The target was a peptidase inhibitor of family I36 from Actinomycetes, possibly a single domain of the protein.

Target sequence: MTTTRKEAPRRRLGRLALVSGAALTLFAALPMSSAYADASGTFYYESATAGSQQIVDPPLHQCTLLYHATGASNQTNATARVYFDANCEREWGTLQPGQYSNNFGSKLYSVKFGS

Starting binder sequence: SNPDEAAKQRRLSALFRILARTEAQFRRRGRMTGERERKFRELFRMFFSDDPDADEIERRVMALVREANQ

The predicted pose of the binder on its target:
């Protein structure tokens, strides 16, 4: 059975590891050999609990955690889909390259780059 | 109105791009100071407030651009 329905990363642990650690660890620490291309540029977001956050050169097509994101600016070259849940399942909407939202109207918990 | 809000949003988006580029310039050239870093953080908070003050944001962004050109 080759279901790709395992959309549920280990979210419960990442939440307590602080936003920088969880998101940046996926970005910075583990360039696994599977070699997903990265977007170029920076995704800025405001966290309700941790203030201003940055994700530099985020991976394409992989679910990346956000720590209570209330707004964002997509300064990458890829479309950013932002989600209500931590598993990239319930889409809030998209930010095109260069697009910015001061307030999503909700706290959002994951983002995926690439169309 | 919707057109006025769209224009404000386009203006703020453009200013954000300038701010992001300016921050990268300071970091690339090793000119980020603690005081300058605080200015960037305060500006990011202003962008993400409920009703961003575009005129004040522009003044502060342009002040940082001028510092970068010194």
């Amino acid at each position: 059975m080759t279901t790709t329905r395992k959309e549920a990363p280990r979210r419960r642990l990442g939440r307590l590891a602080l936003v920088s650690g969880a998101a940046l660890t996926l970005f910075a620490a583990l360039p696994m050999s599977s070699a997903y291309a990265d977007a170029s540029g920076t995704f800025y977001y405001e966290s309700a609990t941790a203030g201003s956050q940055q994700i530099v050169d985020p991976p394409l097509h992989q679910c990346t955690l956000l720590y209570h994101a209330t707004g964002a600016s997509n300064q990458t070259n890829a479309t950013a889909r932002v989600y209500f849940d931590a598993n990239c399942e319930r889409e809030w909407g998209t930010l095109q390259p260069g697009q910015y939202s001061n307030n999503f109207g909700s706290k959002l918990y994951s983002v995926k780059f690439g169309s | 109105s919707n057109p006025d809000e769209a224009a404000k949003q386009r203006r703020l988006s453009a200013l954000f791009r300038i701010l992001a580029r300016t921050e990268a310039q300071f970091r690339r050239r090793g000119r980020m100071t603690g005081e300058r870093e605080r200015k960037f953080r305060e500006l990011f908070r202003m962008f993400f407030s409920d009703d961003p003050d575009a005129d004040e944001i522009e003044r502060r962004v342009m002040a940082l651009v001028r510092e970068a050109n010194q």

All structures were computer models, and every binding outcome was predicted from them rather than measured.

Following the mutation of binder Glu23 to Ala, the target was predicted to be bound far worse than by the starting design, the initial reference. Glu23, in the first helix, had hydrogen-bonded to target Gln54, whereas alanine made no lasting contact. Removing a polar side chain here may have been costly, although this did not prove that particular bond essential.

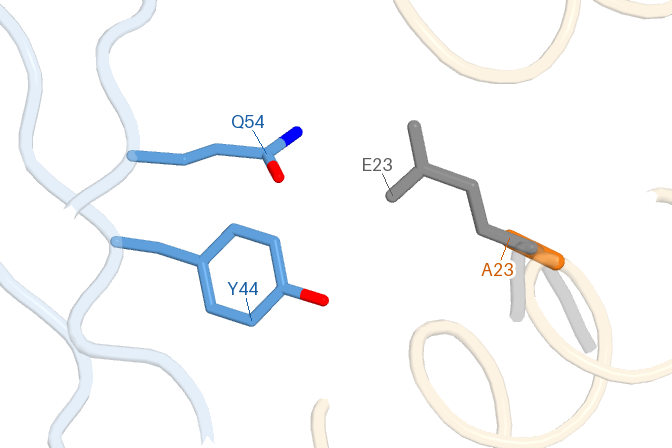
Binder Glu23 to Ala near target Tyr44 and Gln54, with the old side chain gray, the new one orange and target residues blue. These views use one predicted model apiece and draw its polar contacts as dashes; some don't hold up in repeat predictions, and the text doesn't count them.

With Glu23 to Asn, Phe44 to Arg and Met62 to Glu in place, predicted binding was stronger, and this mutant became the reference. Asn23 only grazed target Tyr44, so the bond to Gln54 was dispensable in this setting. Arg44, in the second helix, lay against target Tyr44 as phenylalanine had, while position 62, in the third helix, stayed out of contact. Binder Arg17 gained packing against target Gly98, and binder Ala20 lost its packing against Tyr44. No single mutation could be credited.

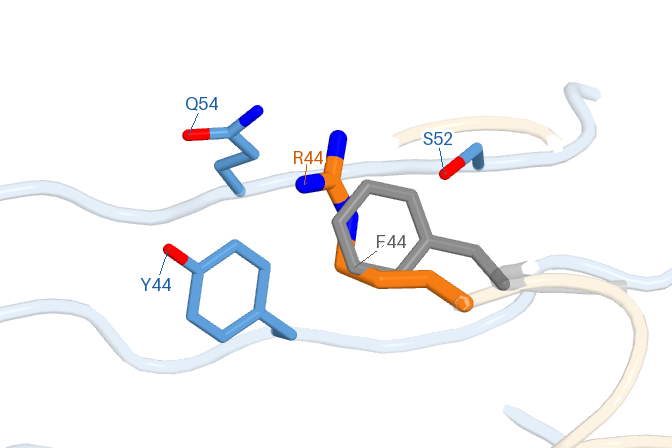
Binder Phe44 to Arg, with target Tyr44, Ser52 and Gln54.

Carrying Phe16 to Gly, the binder was expected to attach much less firmly. From the first helix, the phenyl ring had rested on target Tyr44, Ser73, Gln75 and Tyr100, whereas glycine merely brushed Gln75. The mutation probably left a hollow in the interface, and glycine's flexibility may also have loosened the helix.

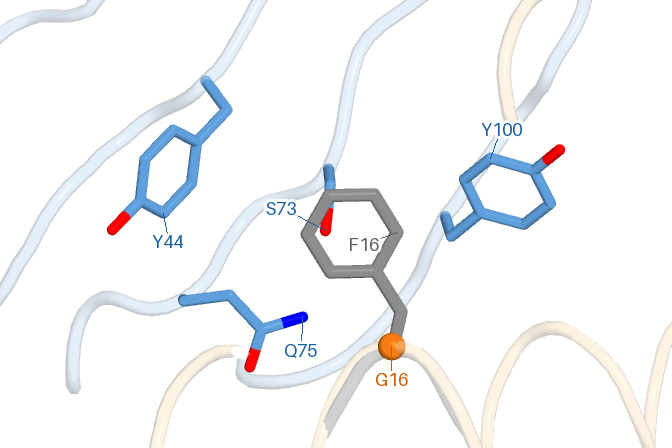
Binder Phe16 to Gly, with target Tyr44, Ser73, Gln75 and Tyr100.

The mutant combining Arg17 to Ile, Phe48 to Tyr and Ser49 to Thr bound far more weakly in the prediction. In the reference, Arg17 met target Gly98, the Ser49 backbone hydrogen-bonded to target Asn102, and Phe48, in the second helix, nestled among target Tyr45, Glu46, Gly71, Ala72, Tyr100 and Asn102. An added hydroxyl might have crowded that site, but the mutant could not be placed reliably on the target, leaving the cause unresolved.

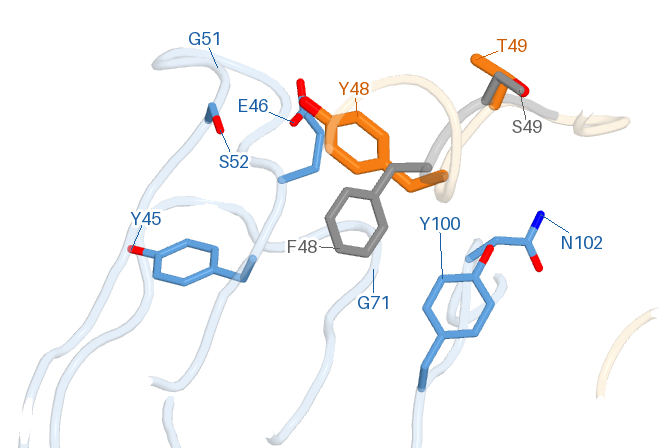
Binder Phe48 to Tyr and Ser49 to Thr, overlaid on the reference pose near target Tyr45, Glu46, Gly71, Tyr100 and Asn102.

After mutation of Gln9 to Glu, Arg41 to Tyr and Arg44 to Asn, the target was predicted to be held far worse than by the reference. Gln9, in the first helix, had packed against target Tyr100 and hydrogen-bonded to its backbone. The binder now sat differently, with Glu9 bonded to target Thr49 and Tyr67, Tyr41 moved from the fringe of target Ser52 to that of Cys63, and Asn44 against target Leu65 instead of Tyr44. These contacts evidently did not compensate for the old ones.

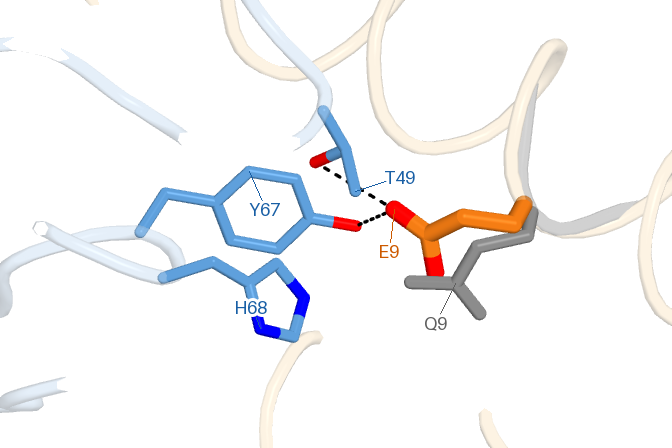
Binder Gln9 to Glu near target Thr49, Tyr67 and His68, with the reference overlaid on the mutant's pose.

With Leu12 to Met, Phe16 to Ile and Phe48 to Tyr, computed binding was weaker than for the reference. All the original side chains had touched target Tyr100, and none of their replacements did. In an altered pose, Met12 met target Tyr67, Ile16 met Leu65 and Tyr67, and Tyr48 lay among Leu65, Tyr67, His68, Ala86 and Tyr109, hydrogen-bonding to the backbone of Leu66 and His68. Conserving hydrophobic character was apparently not enough to conserve the fit.

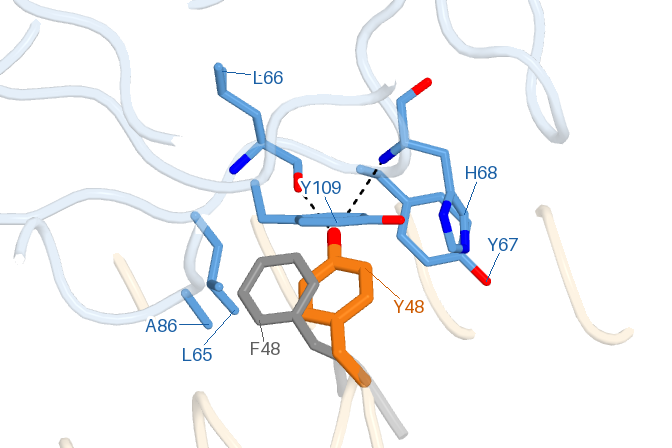
Binder Phe48 to Tyr near target Leu65, Leu66, Tyr67, His68, Ala86 and Tyr109, with the reference overlaid on the mutant's pose.

Bearing Arg17 to Leu alone, the binder was predicted to attach less firmly. The long arginine had reached from the first helix to target Gly98, while the shorter, branched leucine only skimmed target Gln75. Binder Arg44 gained a hydrogen bond to target Ser52, but binder Gln9 lost its packing against Tyr100. Reach seemed to matter at position 17.

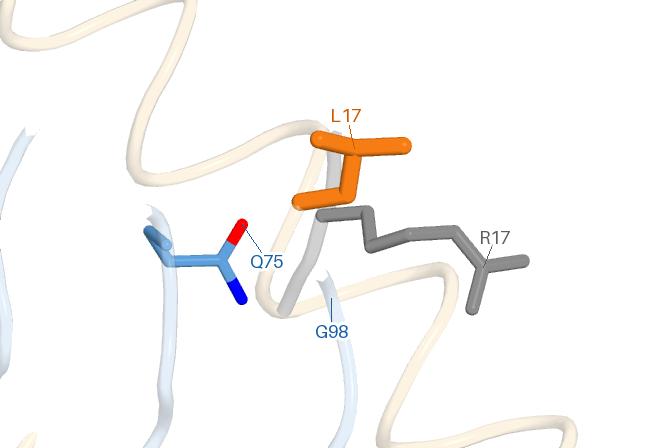
Binder Arg17 to Leu, with target Gln75 and Gly98.

All told, the Ser13 to Gln mutant was computed to bind more strongly, and it became the reference. Serine, in the first helix, had scarcely reached target Gly98 and Tyr100. Glutamine packed against Gln99 and Tyr100 and hydrogen-bonded to the Tyr100 backbone. Its extra length probably let it cover the target strand while delivering a polar tip to the main chain.

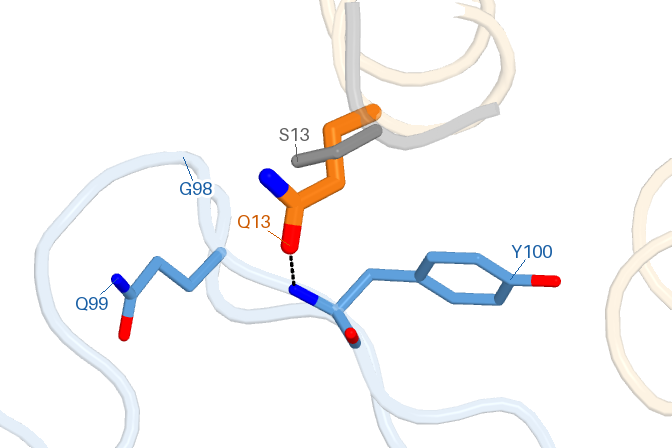
Binder Ser13 to Gln, with target Gly98, Gln99 and Tyr100.

Following Phe16 to His, Arg17 to Leu and Phe47 to Val, the target was expected to be bound far worse. Phe47, in the second helix, had leaned on target Tyr100 and hydrogen-bonded to it through the binder backbone. The mutant thus lacked both Phe16 and Phe47 beside that tyrosine, as well as the arginine that reached Gly98. Lost aromatic packing was a plausible cause, but no dependable pose emerged to confirm it.

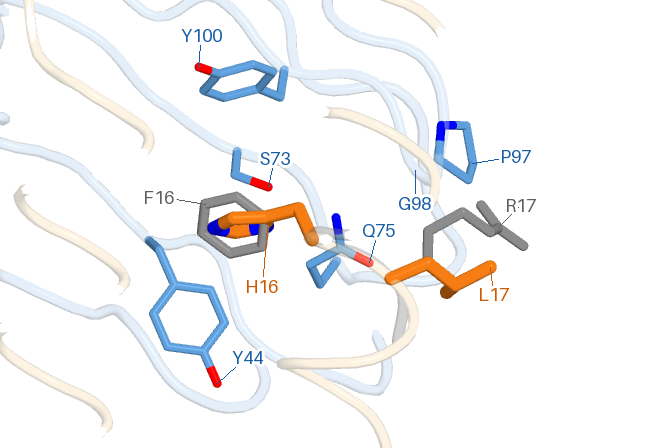
Binder Phe16 to His and Arg17 to Leu, overlaid on the reference pose near target Tyr44, Ser73, Gln75, Gly98 and Tyr100.

With Gln13 to Asn, Glu37 to Asp and Phe48 to Gly in place, predicted binding was much weaker. The binder shifted, leaving Asn13 only glancing off target Leu65 and Gly48 off target Ala86 and Tyr109. Asp37, in the second helix, lost the glutamate's marginal contact with target Gln54. Deleting the Phe48 ring may have cost most, though every mutation shortened a side chain.

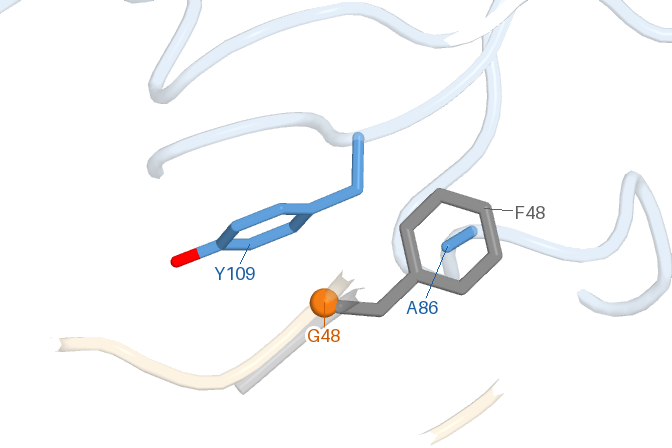
Binder Phe48 to Gly near target Ala86 and Tyr109, with the reference overlaid on the mutant's pose.

Carrying Gln13 to Glu, the binder was predicted to attach about as firmly, and Gln13 was retained. Glutamate kept the packing against target Gln99 and Tyr100 and the hydrogen bond to the Tyr100 backbone. Length and a hydrogen-bonding tip appeared to count for more than charge.

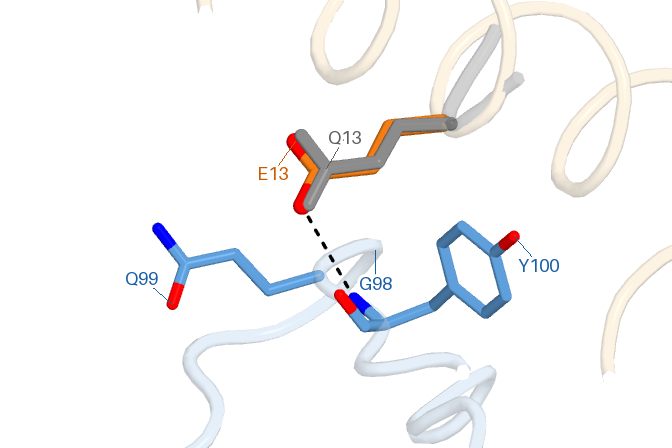
Binder Gln13 to Glu, with target Gly98, Gln99 and Tyr100.

The Phe48 to His mutant bound the target far more weakly in the model. The binder adopted another pose, in which histidine lay against target Asp85 and Tyr109, away from the phenylalanine's site between Tyr45 and Tyr100. This lone mutation suggested that a smaller, more polar ring could not anchor the binder there.

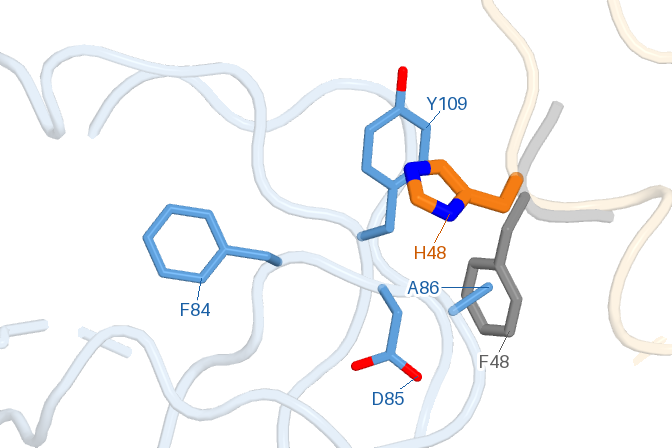
Binder Phe48 to His near target Phe84, Asp85, Ala86 and Tyr109, with the reference overlaid on the mutant's pose.

After Phe16 to Trp, the target was predicted to be bound about as well as by the reference, which stayed unchanged. The indole covered the same target residues, Tyr44, Ser73, Gln75 and Tyr100. The site apparently had room for a larger ring without rewarding it.

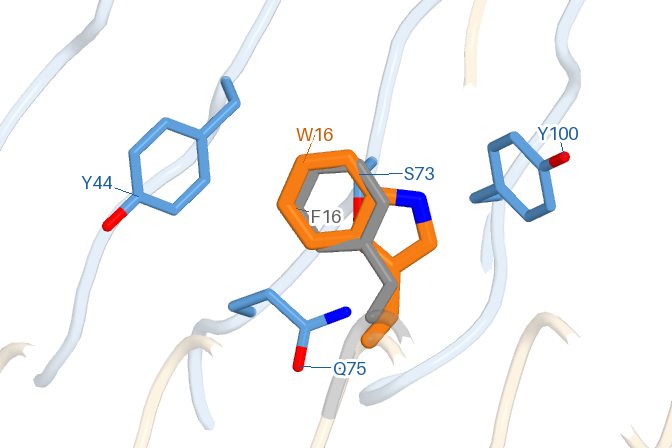
Binder Phe16 to Trp, with target Tyr44, Ser73, Gln75 and Tyr100.

With Leu12 to Phe in the first helix, computed binding was far weaker. Phenylalanine still touched target Tyr100, but binder Arg17 lost its contact with Gly98, and the backbone of binder Asp50 lost its hydrogen bond to Asn102. The bulkier ring may have wedged the partners slightly apart.

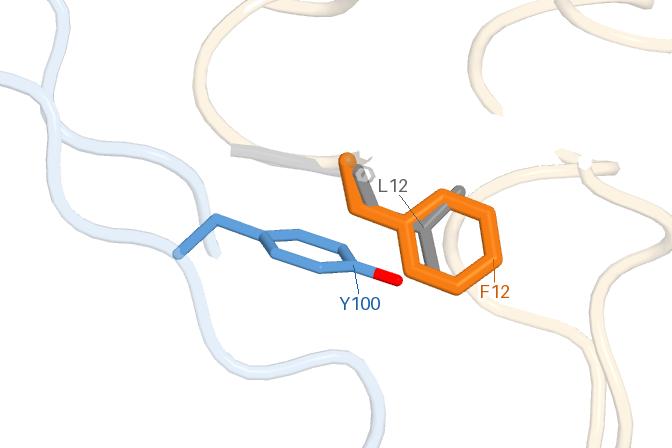
Binder Leu12 to Phe, with target Tyr100.

Bearing Phe16 to Ser, the binder was expected to attach much less firmly. Serine hydrogen-bonded to the backbone of target Gly98 and touched Tyr100, but gave up Tyr44, Ser73 and Gln75. Although binder Phe48 picked up Ser73, binder Gln9 lost its hold on Tyr100 and Gln13 its packing against Gln99. A new hydrogen bond seemed poor payment for a broad nonpolar face.

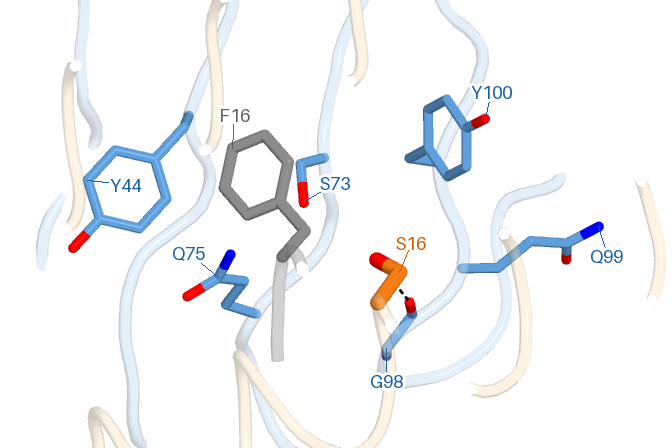
Binder Phe16 to Ser, with target Tyr44, Ser73, Gln75, Gly98, Gln99 and Tyr100.

All told, the mutant with Gln13 to Leu, Arg45 to Lys and Phe48 to Gln was predicted to bind far more weakly. In a changed pose, Leu13 met target Ala50 and Tyr67, and Lys45 grazed target Ala86 and Asn87, whereas arginine had grazed Glu46. Gln48 packed against target Asp85 and Tyr109 and hydrogen-bonded to the backbone of Phe84 and Ala86. The shift echoed other Phe48 replacements, though the accompanying mutations may have contributed.

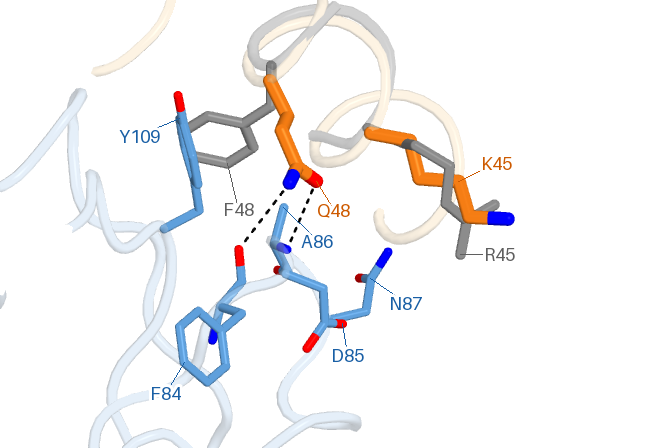
Binder Phe48 to Gln and Arg45 to Lys near target Phe84, Asp85, Ala86, Asn87 and Tyr109, with the reference overlaid on the mutant's pose.

Following Asp50 to Tyr, the target was expected to be bound about as well as before, and the mutation was not kept. This residue, in the loop after the second helix, lost its hydrogen bond to target Asn103 but kept its backbone bond to Asn102. The side chain therefore seemed to matter little.

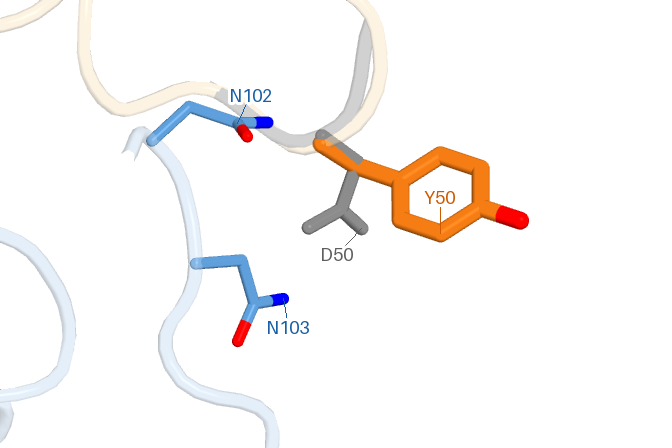
Binder Asp50 to Tyr, with target Asn102 and Asn103.

With Ala20 to Ser in place, predicted binding was about the same, and the reference stood. Both small side chains packed against target Gln75 from the first helix. Beside this polar neighbor, a hydroxyl apparently neither helped nor hindered.

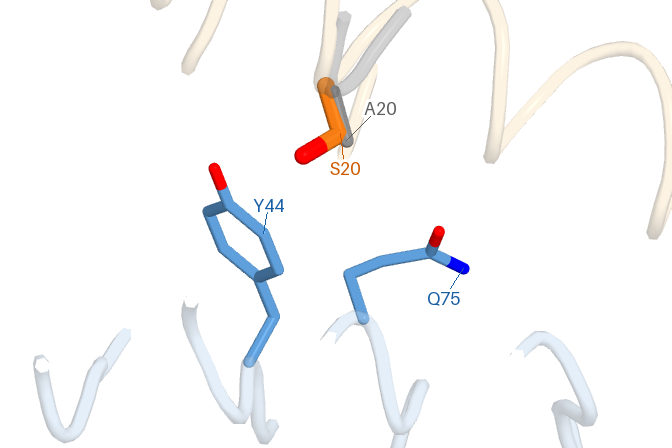
Binder Ala20 to Ser, with target Tyr44 and Gln75.

Carrying Phe16 to Tyr, the binder was predicted to attach far less firmly. Tyrosine kept target Tyr44, Ser73 and Gln75 but lost Tyr100. Since tryptophan had been tolerated, size alone was an unlikely cause; the hydroxyl at the ring's tip may have been poorly accommodated, turning the ring away from Tyr100.

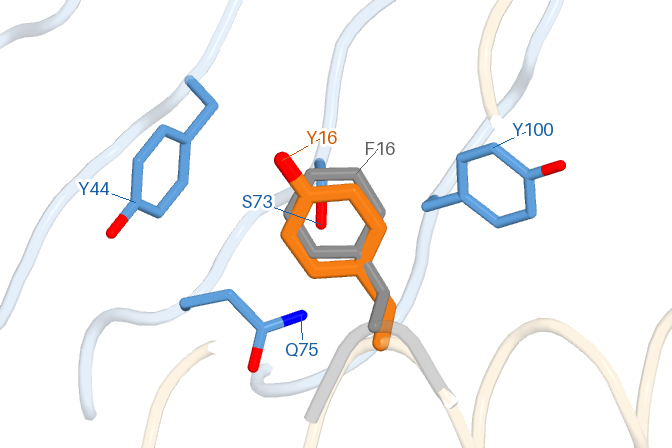
Binder Phe16 to Tyr, with target Tyr44, Ser73, Gln75 and Tyr100.

The best design carried Ser13 to Gln, Glu23 to Asn, Phe44 to Arg and Met62 to Glu. Its interface was modeled with confidence, and it was predicted to bind better than the starting design.

Final binder sequence: SNPDEAAKQRRLQALFRILARTNAQFRRRGRMTGERERKFRELRRMFFSDDPDADEIERRVEALVREANQ

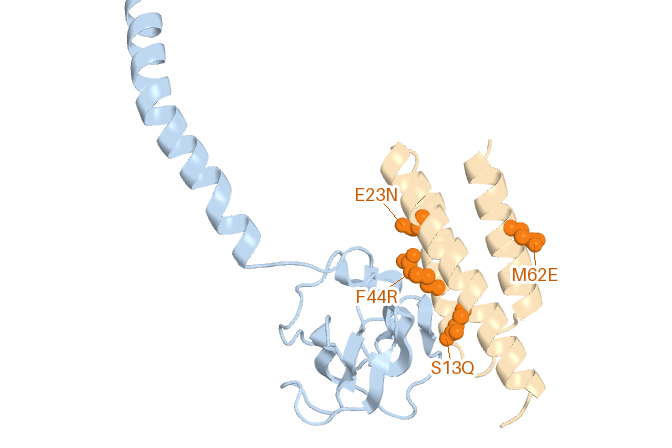
The final complex, with the target pale blue, the binder pale orange and side chains that differ from the start as orange spheres.

The predictions favored a binder that gathered Gln9, Leu12, Gln13, Phe16, Phe47 and Phe48 around target Tyr100. Binder position 48 called for phenylalanine, as every mutant replacing it lost the pose. Position 16 needed a broad, largely nonpolar ring, phenylalanine or tryptophan, spanning target Tyr44 to Tyr100. Position 13 suited a long polar side chain, glutamine or glutamate, able to reach the target backbone, and position 17 favored arginine's reach to target Gly98. Binder Gln9 and Phe47 were never tested alone, and Asn23, Arg44 and Glu62 were favored only as a group.

The binder loop at positions 49 and 50 held target Asn102 through its backbone, with Pro52 packed alongside, and positions 20 and 50 tolerated the changes tried. The models argued against small residues or tyrosine at binder position 16, a phenyl ring at 12, leucine at 17, alanine at 23 in the starting design, and any exchange of the aromatic anchors for new contacts elsewhere on the target.